Q: How does an antibody grip a helical surface where greasy methionines and a phenylalanine lie right beside charged glutamates?

A: It has to cover the nonpolar side chains while giving polar partners to any carboxylates it shields from water. That is the problem at this site on a Flavobacteriaceae response regulator with a CheY-like receiver domain and a winged-helix DNA-binding domain. All structures and binding outcomes here are predictions from modeled interfaces, not measurements.

Q: The target sequence is: MNKILIVEDDHNLGIMIEEMLGFSGYNVMLSRKPLNTNEDIIKHDIKLVLLDKLIYGVDGTDVCAKIRKTAATSKTPVLMMSALSNARENCMKAGASDFISKPFDMADLIAKIEQLLPK

The starting antibody Fv is: VH: QVQLVQSGAEVKKPGASVKVSCKASGYTSTFYVINWMRQAPGQGLEWMGWILVQLGMIKYADKFQGRVTFTLDTSISTAYMELSRLRSDDTAVYYCARADLDLSFALQYWGQGTLVTVSS VL: DVVMTQSPLSLPVTLGQPASISCRSSQSLLKSSGITTLHWYLQKPGQSPQLLIYKVSNRLSGVPDRFSGSGSGTDFTLKISRVEAEDVGVYYCMQVLLGRYTFGQGTKLEIK

Computed backbone of the complex, before any changes:
Amino acid sequence: MNKILIVEDDHNLGIMIEEMLGFSGYNVMLSRKPLNTNEDIIKHDIKLVLLDKLIYGVDGTDVCAKIRKTAATSKTPVLMMSALSNARENCMKAGASDFISKPFDMADLIAKIEQLLPK
Amino acid sequence: QVQLVQSGAEVKKPGASVKVSCKASGYTSTFYVINWMRQAPGQGLEWMGWILVQLGMIKYADKFQGRVTFTLDTSISTAYMELSRLRSDDTAVYYCARADLDLSFALQYWGQGTLVTVSS
Amino acid sequence: DVVMTQSPLSLPVTLGQPASISCRSSQSLLKSSGITTLHWYLQKPGQSPQLLIYKVSNRLSGVPDRFSGSGSGTDFTLKISRVEAEDVGVYYCMQVLLGRYTFGQGTKLEIK
Repeated sequence: MNKILIVEDDHNLGIMIEEMLGFSGYNVMLSRKPLNTNEDIIKHDIKLVLLDKLIYGVDGTDVCAKIRKTAATSKTPVLMMSALSNARENCMKAGASDFISKPFDMADLIAKIEQLLPK
Repeated sequence: QVQLVQSGAEVKKPGASVKVSCKASGYTSTFYVINWMRQAPGQGLEWMGWILVQLGMIKYADKFQGRVTFTLDTSISTAYMELSRLRSDDTAVYYCARADLDLSFALQYWGQGTLVTVSS
Repeated sequence: DVVMTQSPLSLPVTLGQPASISCRSSQSLLKSSGITTLHWYLQKPGQSPQLLIYKVSNRLSGVPDRFSGSGSGTDFTLKISRVEAEDVGVYYCMQVLLGRYTFGQGTKLEIK
């Protein structure tokens, strides 16, 4: 069972993503603690991180960079999301596996997750 | 406001197939699934699976995998459930039900049921 | 698969008295968001099931306030504060995790 970590500060968006992905058969975990992300990946055997670029003033590209620098998490797929469509380049430079603009079509989100998940 | 109307009762022989329709009317602005359940006489509810209308994703309950097929005709807002290789213990009332994302996929809207009788 | 166990399976109740139905899941239904996907249905004689309560405790619009739901984790309860004749039928709890639906066995409520 592939477990997905959602790191998002918008409570309603996070719940909507968790509900839709969970119903689609993904095991999902919602986090509002971006600085715990590496810990959460290891503790919960996370197979993909869905990471907002801006989380309570924390820059998600810094979180992504830390994932890449930590040996235990360095290869974990990271899908970054942002309302600023021009943020893609910065997310990819930080080591993101892919990027999705907000607002997004749920079909597009699921497709990107399927492309990134180990199988 | 959402209404689900199912096709009429059917009598089938063992080994045949049955196709039950479920026509939806009303509100369409959220993600939803059409679920199929059945209820044998005097028994409880048994989930058969669902089709997610907007994405075309399908999940079958393990018991029915290989015997049931869900399809959609979106032009007439109708979902179909086809059950093949019928046997006498498939005699039941078959229900469609709609479950929307905004109620965490609770089964809010139900069809009236379709009695399928399988007898030799 | 998640197993849902209801008790009692048969519930004769005197009109005007309270009723309580228990539902237990084989695993926690609590998601990390705090949402618990446990729902309650009533099937009145000769009718399709109808949703009463969703997400443990939320009454669907039009459901009388004598119905209440409670519980957490694996242990859930539906209560009727004062049973009326129209409450006769079979009550089902149901869970939805990972897109898989499981009903309890049903509790038949009758007026004695």

How do they fit together?

A: I'll mark heavy-chain residues H: and light-chain residues L:, leaving target residues unprefixed. Numbering is sequential along each chain. The heavy-chain loops cover Met20, Phe23 and Met106, with CDR-L3 also resting on Phe23. CDR-L1 and CDR-H3 meet the acidic pair, Glu18 and Glu19.

Q: The first trial combines H:L101H and L:S32R. What happens?

A: H:Leu101 in CDR-H3 lies against Met16, Glu19 and Met20. L:Ser32 in CDR-L1 touches Met29 and hydrogen-bonds to Glu18 and the Leu30 backbone. The variant is predicted to bind more weakly than the start and has no reliable pose. Histidine may be too polar for the methionines, or arginine too long for the serine's niche.

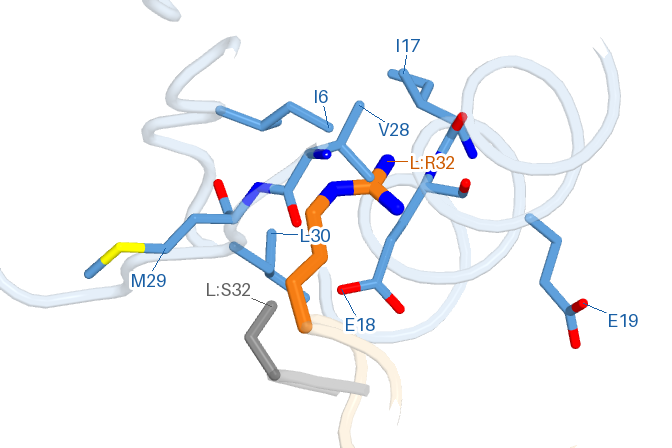
L:S32R is overlaid on the earlier pose, with the old side chain gray, the new one orange, and target residues including Glu18, Met29 and Leu30 blue. Each close-up shows one of several predicted models, with close polar atoms joined by dashes; the text follows the consensus of the predictions, so the two can differ.

Q: What about H:F105Y with L:S33M?

A: H:Phe105 in CDR-H3 contacts Met20 and Phe23, while L:Ser33 hydrogen-bonds to Glu18 through both backbone and side chain. Predicted affinity decreases relative to the start. The new contacts are uncertain, but the pair adds a hydroxyl near nonpolar groups and removes one that serves a carboxylate, and either could be costly.

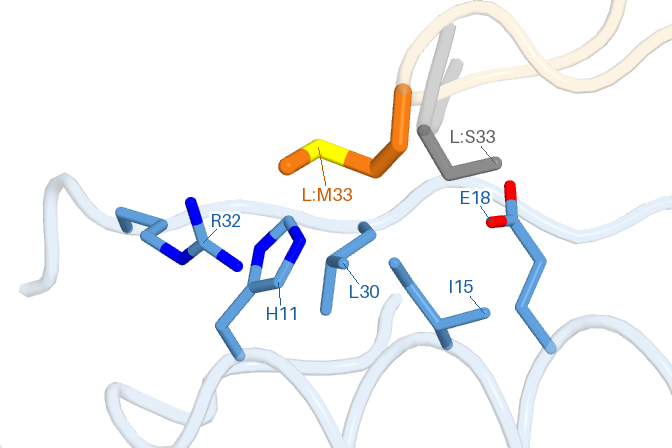
L:S33M is shown with target residues including Ile15, Glu18 and Leu30.

Q: And H:K59H alone?

A: H:Lys59 in CDR-H2 only grazes Gly25. The mutation is predicted to impair binding, so the start stays in place. No dependable pose emerges, and so faint an original contact does not explain the loss.

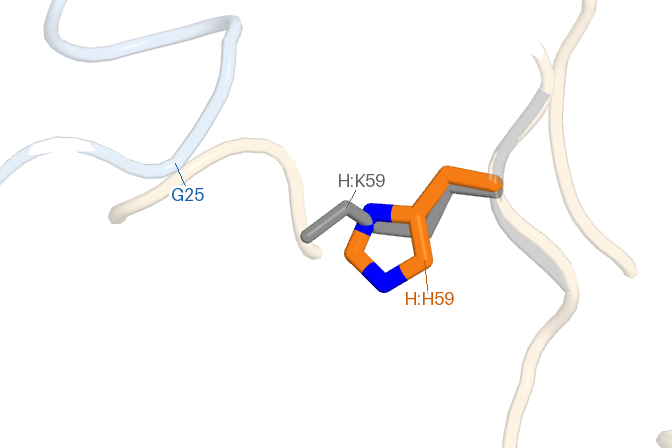
H:K59H is superimposed on the earlier pose beside target Gly25.

Q: How does H:F105Y fare alongside L:S32N?

A: These replace the ring on Met20 and Phe23 and the serine linking Glu18 to Leu30. Together they are predicted to be damaging, and the binder cannot be placed with confidence. Tyrosine's appearance in both this pair and the earlier one makes it a suspect, though asparagine might also misalign the serine's hydrogen bonds.

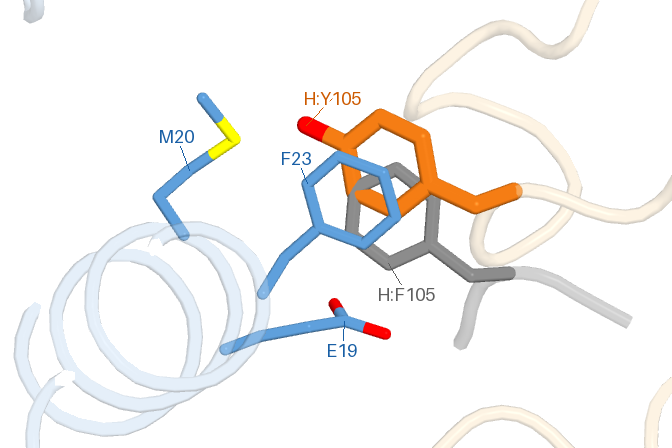
H:F105Y is shown with target Glu19, Met20 and Phe23.

Q: What does L:L98Q do?

A: L:Leu98 in CDR-L3 rests on Gly25. Glutamine is predicted to be tolerated, with no gain over the start, and is not kept. It brushes Gly22, Phe23, Gly25, Tyr26 and Asn27, which suggests a rim position where a polar group can remain partly in water.

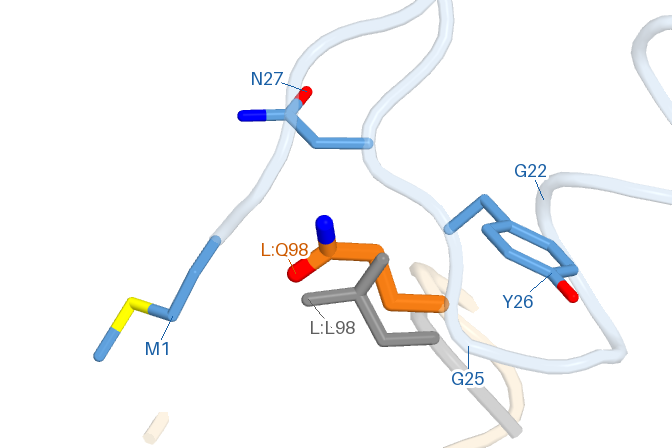
L:L98Q appears with target Met1, Gly22, Gly25, Tyr26 and Asn27.

Q: What comes of H:F31Y?

A: H:Phe31 in CDR-H1 sits against Met20 and Met106. The variant is predicted to bind more tightly and becomes the best design so far. Tyrosine preserves both contacts and adds a hydrogen bond to the Met106 backbone. The likely benefit is that its hydroxyl finds a partner while the ring keeps covering the methionines.

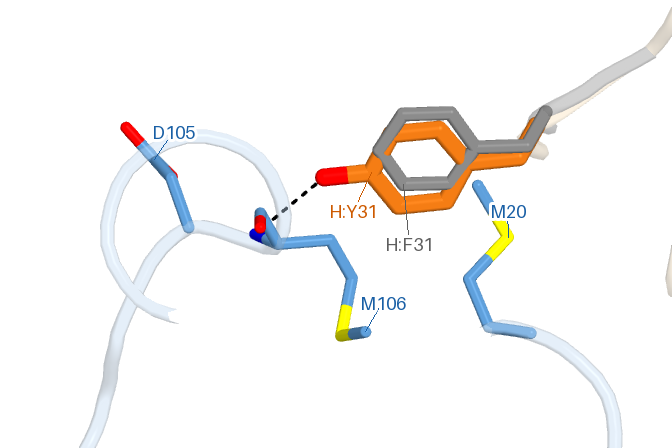
H:F31Y is shown with target Met20, Asp105 and Met106.

Q: With that tyrosine carried forward, what about H:D102P?

A: H:Asp102 in CDR-H3 makes no lasting contact with the target. Predicted affinity is about the same, so the mutation is set aside. Proline makes no steady contact either. H:Tyr31 gains a hydrogen bond to Asp105, showing that an extra modeled bond need not bring an advantage.

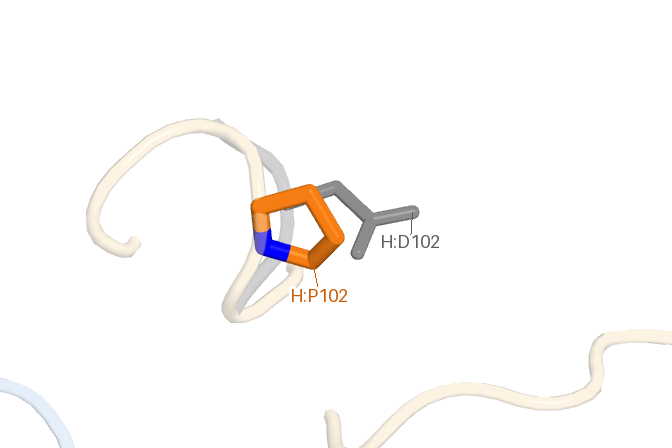
H:D102P is shown with no target residue near enough to draw.

Q: And L:I35L?

A: L:Ile35 in CDR-L1 leans on Glu19. The swap is predicted to leave binding essentially unchanged and is not adopted. Leucine reaches Ile15 as well as Glu19, but elsewhere L:Leu98 loses its current contact with Met1, and L:Gly99 loses its backbone hydrogen bond to Phe23. Gains and losses may cancel.

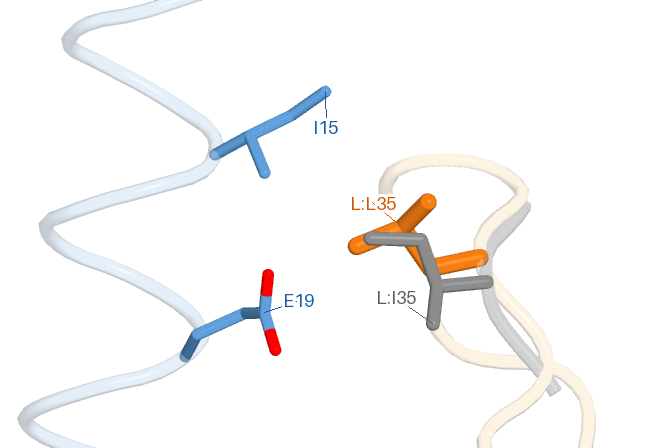
L:I35L appears beside target Ile15 and Glu19.

Q: What happens with H:S29D and L:T37S?

A: Neither H:Ser29 in CDR-H1 nor L:Thr37 in CDR-L1 consistently touches the target. The pair is predicted to be tolerated, leaving the H:F31Y variant as the best design so far. H:Asp29 finds no steady partner and L:Ser37 only skims Glu19, consistent with little effect.

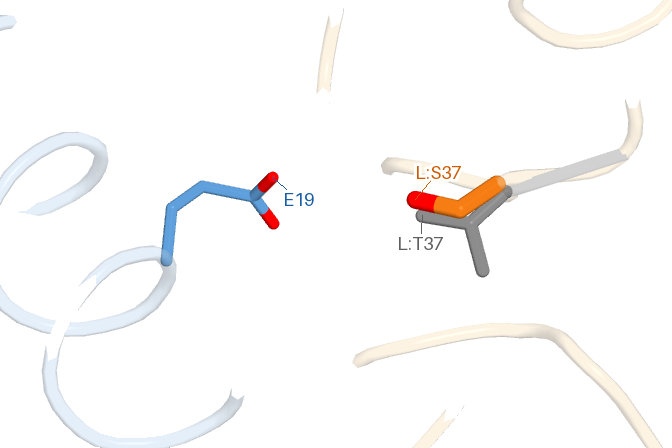
L:T37S is shown near target Glu19.

Q: How about H:V33Y together with H:F105L?

A: H:Val33 in CDR-H1 and H:Phe105 both press against Phe23. Predicted affinity decreases sharply, and the pair is dropped. Without a trustworthy pose, I can only infer that tyrosine crowds Phe23, that leucine covers it less well than an aromatic ring, or both.

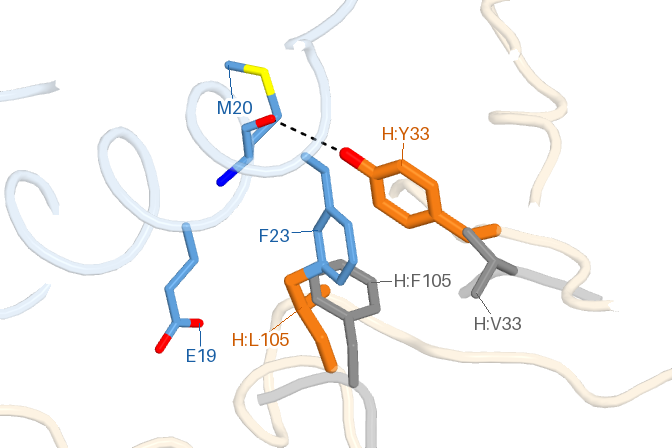
H:V33Y and H:F105L are shown with target Glu19, Met20 and Phe23.

Q: What if the reversal H:Y31F is combined with H:M57T?

A: H:Tyr31 has its two methionine contacts and its bond to the Met106 backbone, and H:Met57 in CDR-H2 touches Ser24. The variant is predicted to bind about as tightly as the best design so far, which stays. Phenylalanine keeps the packing without the hydrogen bond, and threonine has no stable contact. Given tyrosine's earlier advantage, threonine might compensate somehow, but the contacts do not show how.

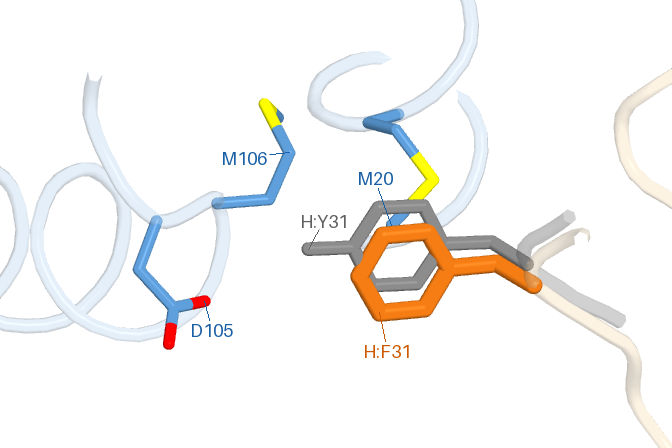
H:Y31F appears with target Met20, Asp105 and Met106.

Q: What do L:L98M and L:G99M do?

A: In CDR-L3, L:Leu98 touches Met1, and L:Gly99 forms a backbone-to-backbone hydrogen bond with Phe23. The pair is predicted to impair binding and is discarded. The antibody sits differently, with L:Met98 on Phe23 and L:Met99 on Met16, Glu19 and Met20. A large side chain in place of glycine may not fit the original arrangement, though neither mutation is tried alone.

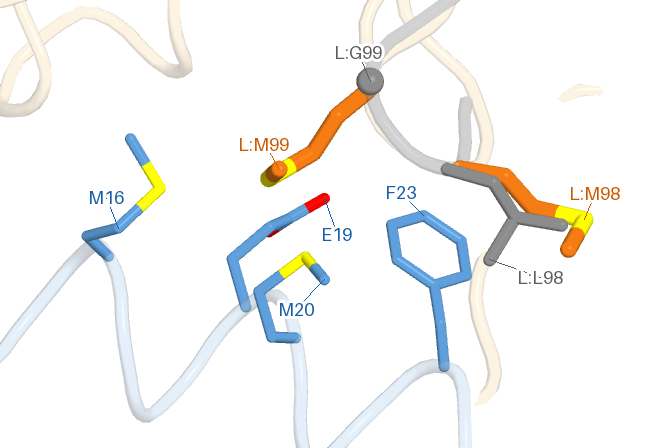
L:L98M and L:G99M are shown in an overlay with target Met16, Glu19, Met20 and Phe23.

Q: And L:S32D with L:S33P?

A: Both serines hydrogen-bond to Glu18, and L:Ser32 also bonds to the Leu30 backbone. This variant is predicted to bind far more weakly and is rejected. Its pose is unresolved, but chemistry suggests two causes. Aspartate brings a negative charge toward Glu18, and proline has neither a hydroxyl nor a backbone NH to donate a hydrogen bond.

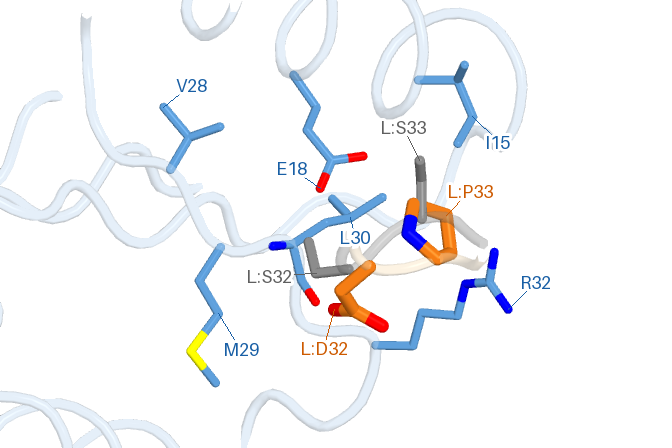
L:S32D and L:S33P appear with target residues including Glu18, Met29 and Leu30.

Q: What about the neighboring mutation L:K31N?

A: In the best design so far, L:Lys31 forms a salt bridge with Glu19. Asparagine is predicted to be severely damaging, so lysine stays. The new contacts cannot be assigned reliably, but here a single mutation accounts for the loss. A short, neutral amide probably cannot replace lysine's reach and charge beside two glutamates.

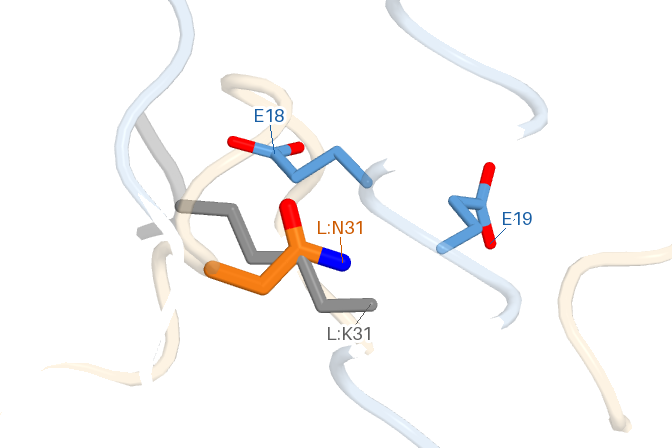
L:K31N is laid over the earlier pose with target Glu18 and Glu19.

Q: How does H:F105L fare with L:G99V?

A: Both original residues engage Phe23, one through its ring and the other through its backbone. Predicted affinity decreases, and neither mutation is kept. The pose changes, with H:Leu105 just grazing Met16 and L:Val99 lying on Met16 and Met20. Losing the ring or crowding the glycine position could each unsettle the fit around Phe23.

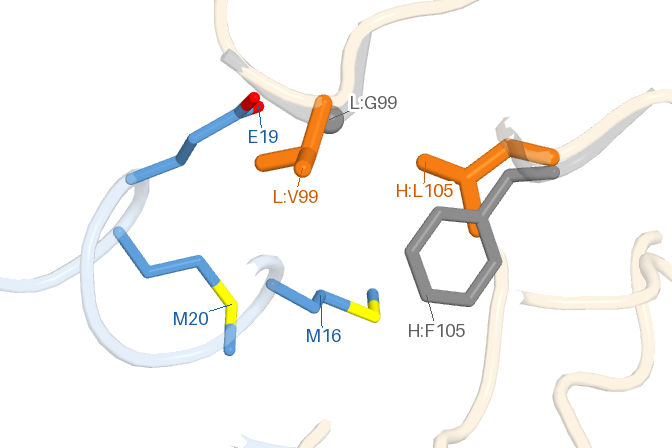
H:F105L and L:G99V are shown in an overlay with target Met16, Glu19 and Met20.

Q: What happens when H:V33A accompanies H:D102P?

A: H:Val33 contacts Phe23, while H:Asp102 has no steady target partner. The combination is predicted to be advantageous and becomes the best design so far. Alanine still touches Phe23, proline remains without a contact, and the L:Gly99 hydrogen bond disappears. Since H:D102P alone makes little difference, the gain points to alanine, by itself or with proline. A smaller side chain may let Phe23 settle more comfortably.

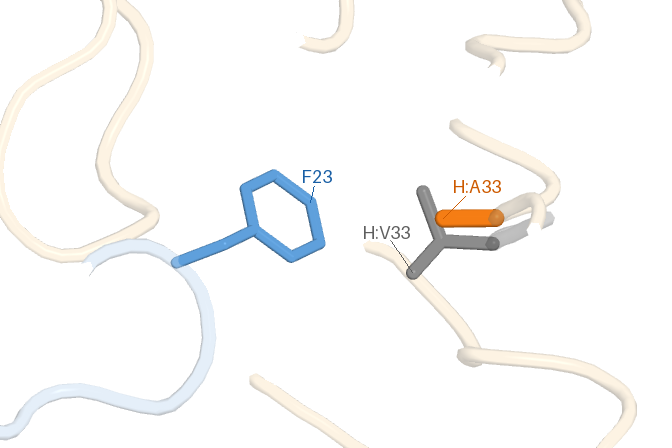
H:V33A is shown beside target Phe23.

Q: On that background, what do H:S29D and L:T37S do?

A: H:Ser29 still lacks a regular contact, and L:Thr37 now lightly touches Glu19. Here the pair is predicted to improve binding, and both mutations are kept. The new residues make much the same contacts as the old, but L:Lys31 gains packing against Glu19. A subtle adjustment of CDR-L1 might be responsible, although the contacts do not clearly explain why the same pair is neutral on the earlier background.

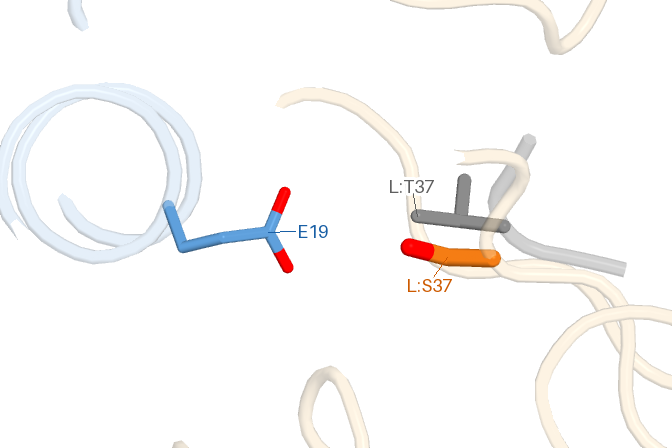
L:T37S appears next to target Glu19.

Q: Which design comes out best overall?

A: The one carrying H:S29D, H:F31Y, H:V33A, H:D102P and L:T37S. It is predicted to bind far more tightly than the start, with moderate confidence in its modeled interface.

Its sequence is: VH: QVQLVQSGAEVKKPGASVKVSCKASGYTDTYYAINWMRQAPGQGLEWMGWILVQLGMIKYADKFQGRVTFTLDTSISTAYMELSRLRSDDTAVYYCARADLPLSFALQYWGQGTLVTVSS VL: DVVMTQSPLSLPVTLGQPASISCRSSQSLLKSSGITSLHWYLQKPGQSPQLLIYKVSNRLSGVPDRFSGSGSGTDFTLKISRVEAEDVGVYYCMQVLLGRYTFGQGTKLEIK

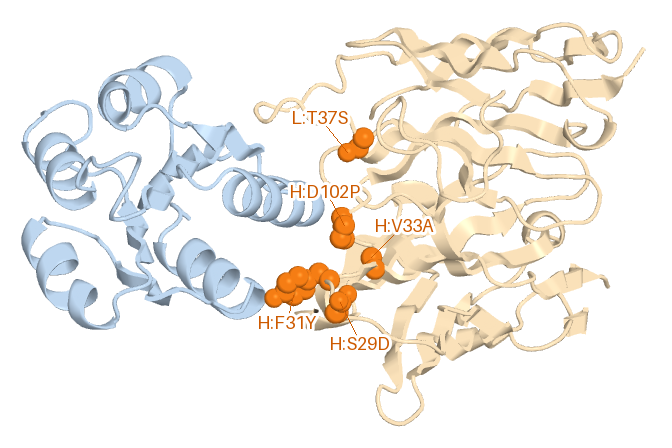
The whole final complex shows the target in pale blue, the binder in pale orange and the side chains that differ from the start as orange spheres.

Q: So what does this target want from a binder?

A: The predictions favor a close nonpolar fit around Phe23, supplied by H:Trp50, H:Leu52, H:Phe105, L:Val96 and L:Tyr101, with a small residue such as H:Ala33 leaving room. Met20 and Met106 take further hydrophobic cover from H:Tyr31 and H:Leu55, and Met20 from H:Leu101 too. The tyrosine also offers a hydroxyl to the Met106 backbone.

At the acidic edge, they favor hydrogen-bond donors and a long positive side chain: L:Ser32 and L:Ser33 for Glu18, and L:Lys31 and H:Ser104 for Glu19. L:Ile35 and L:Leu98 allow some variation.

They disfavor asparagine in place of L:Lys31 and, for unclear reasons, histidine in place of H:Lys59. On the less certain evidence of paired mutations, they also argue against replacing the two Glu18-binding serines, H:Leu101 or H:Phe105, and against adding bulk at H:Ala33 or L:Gly99.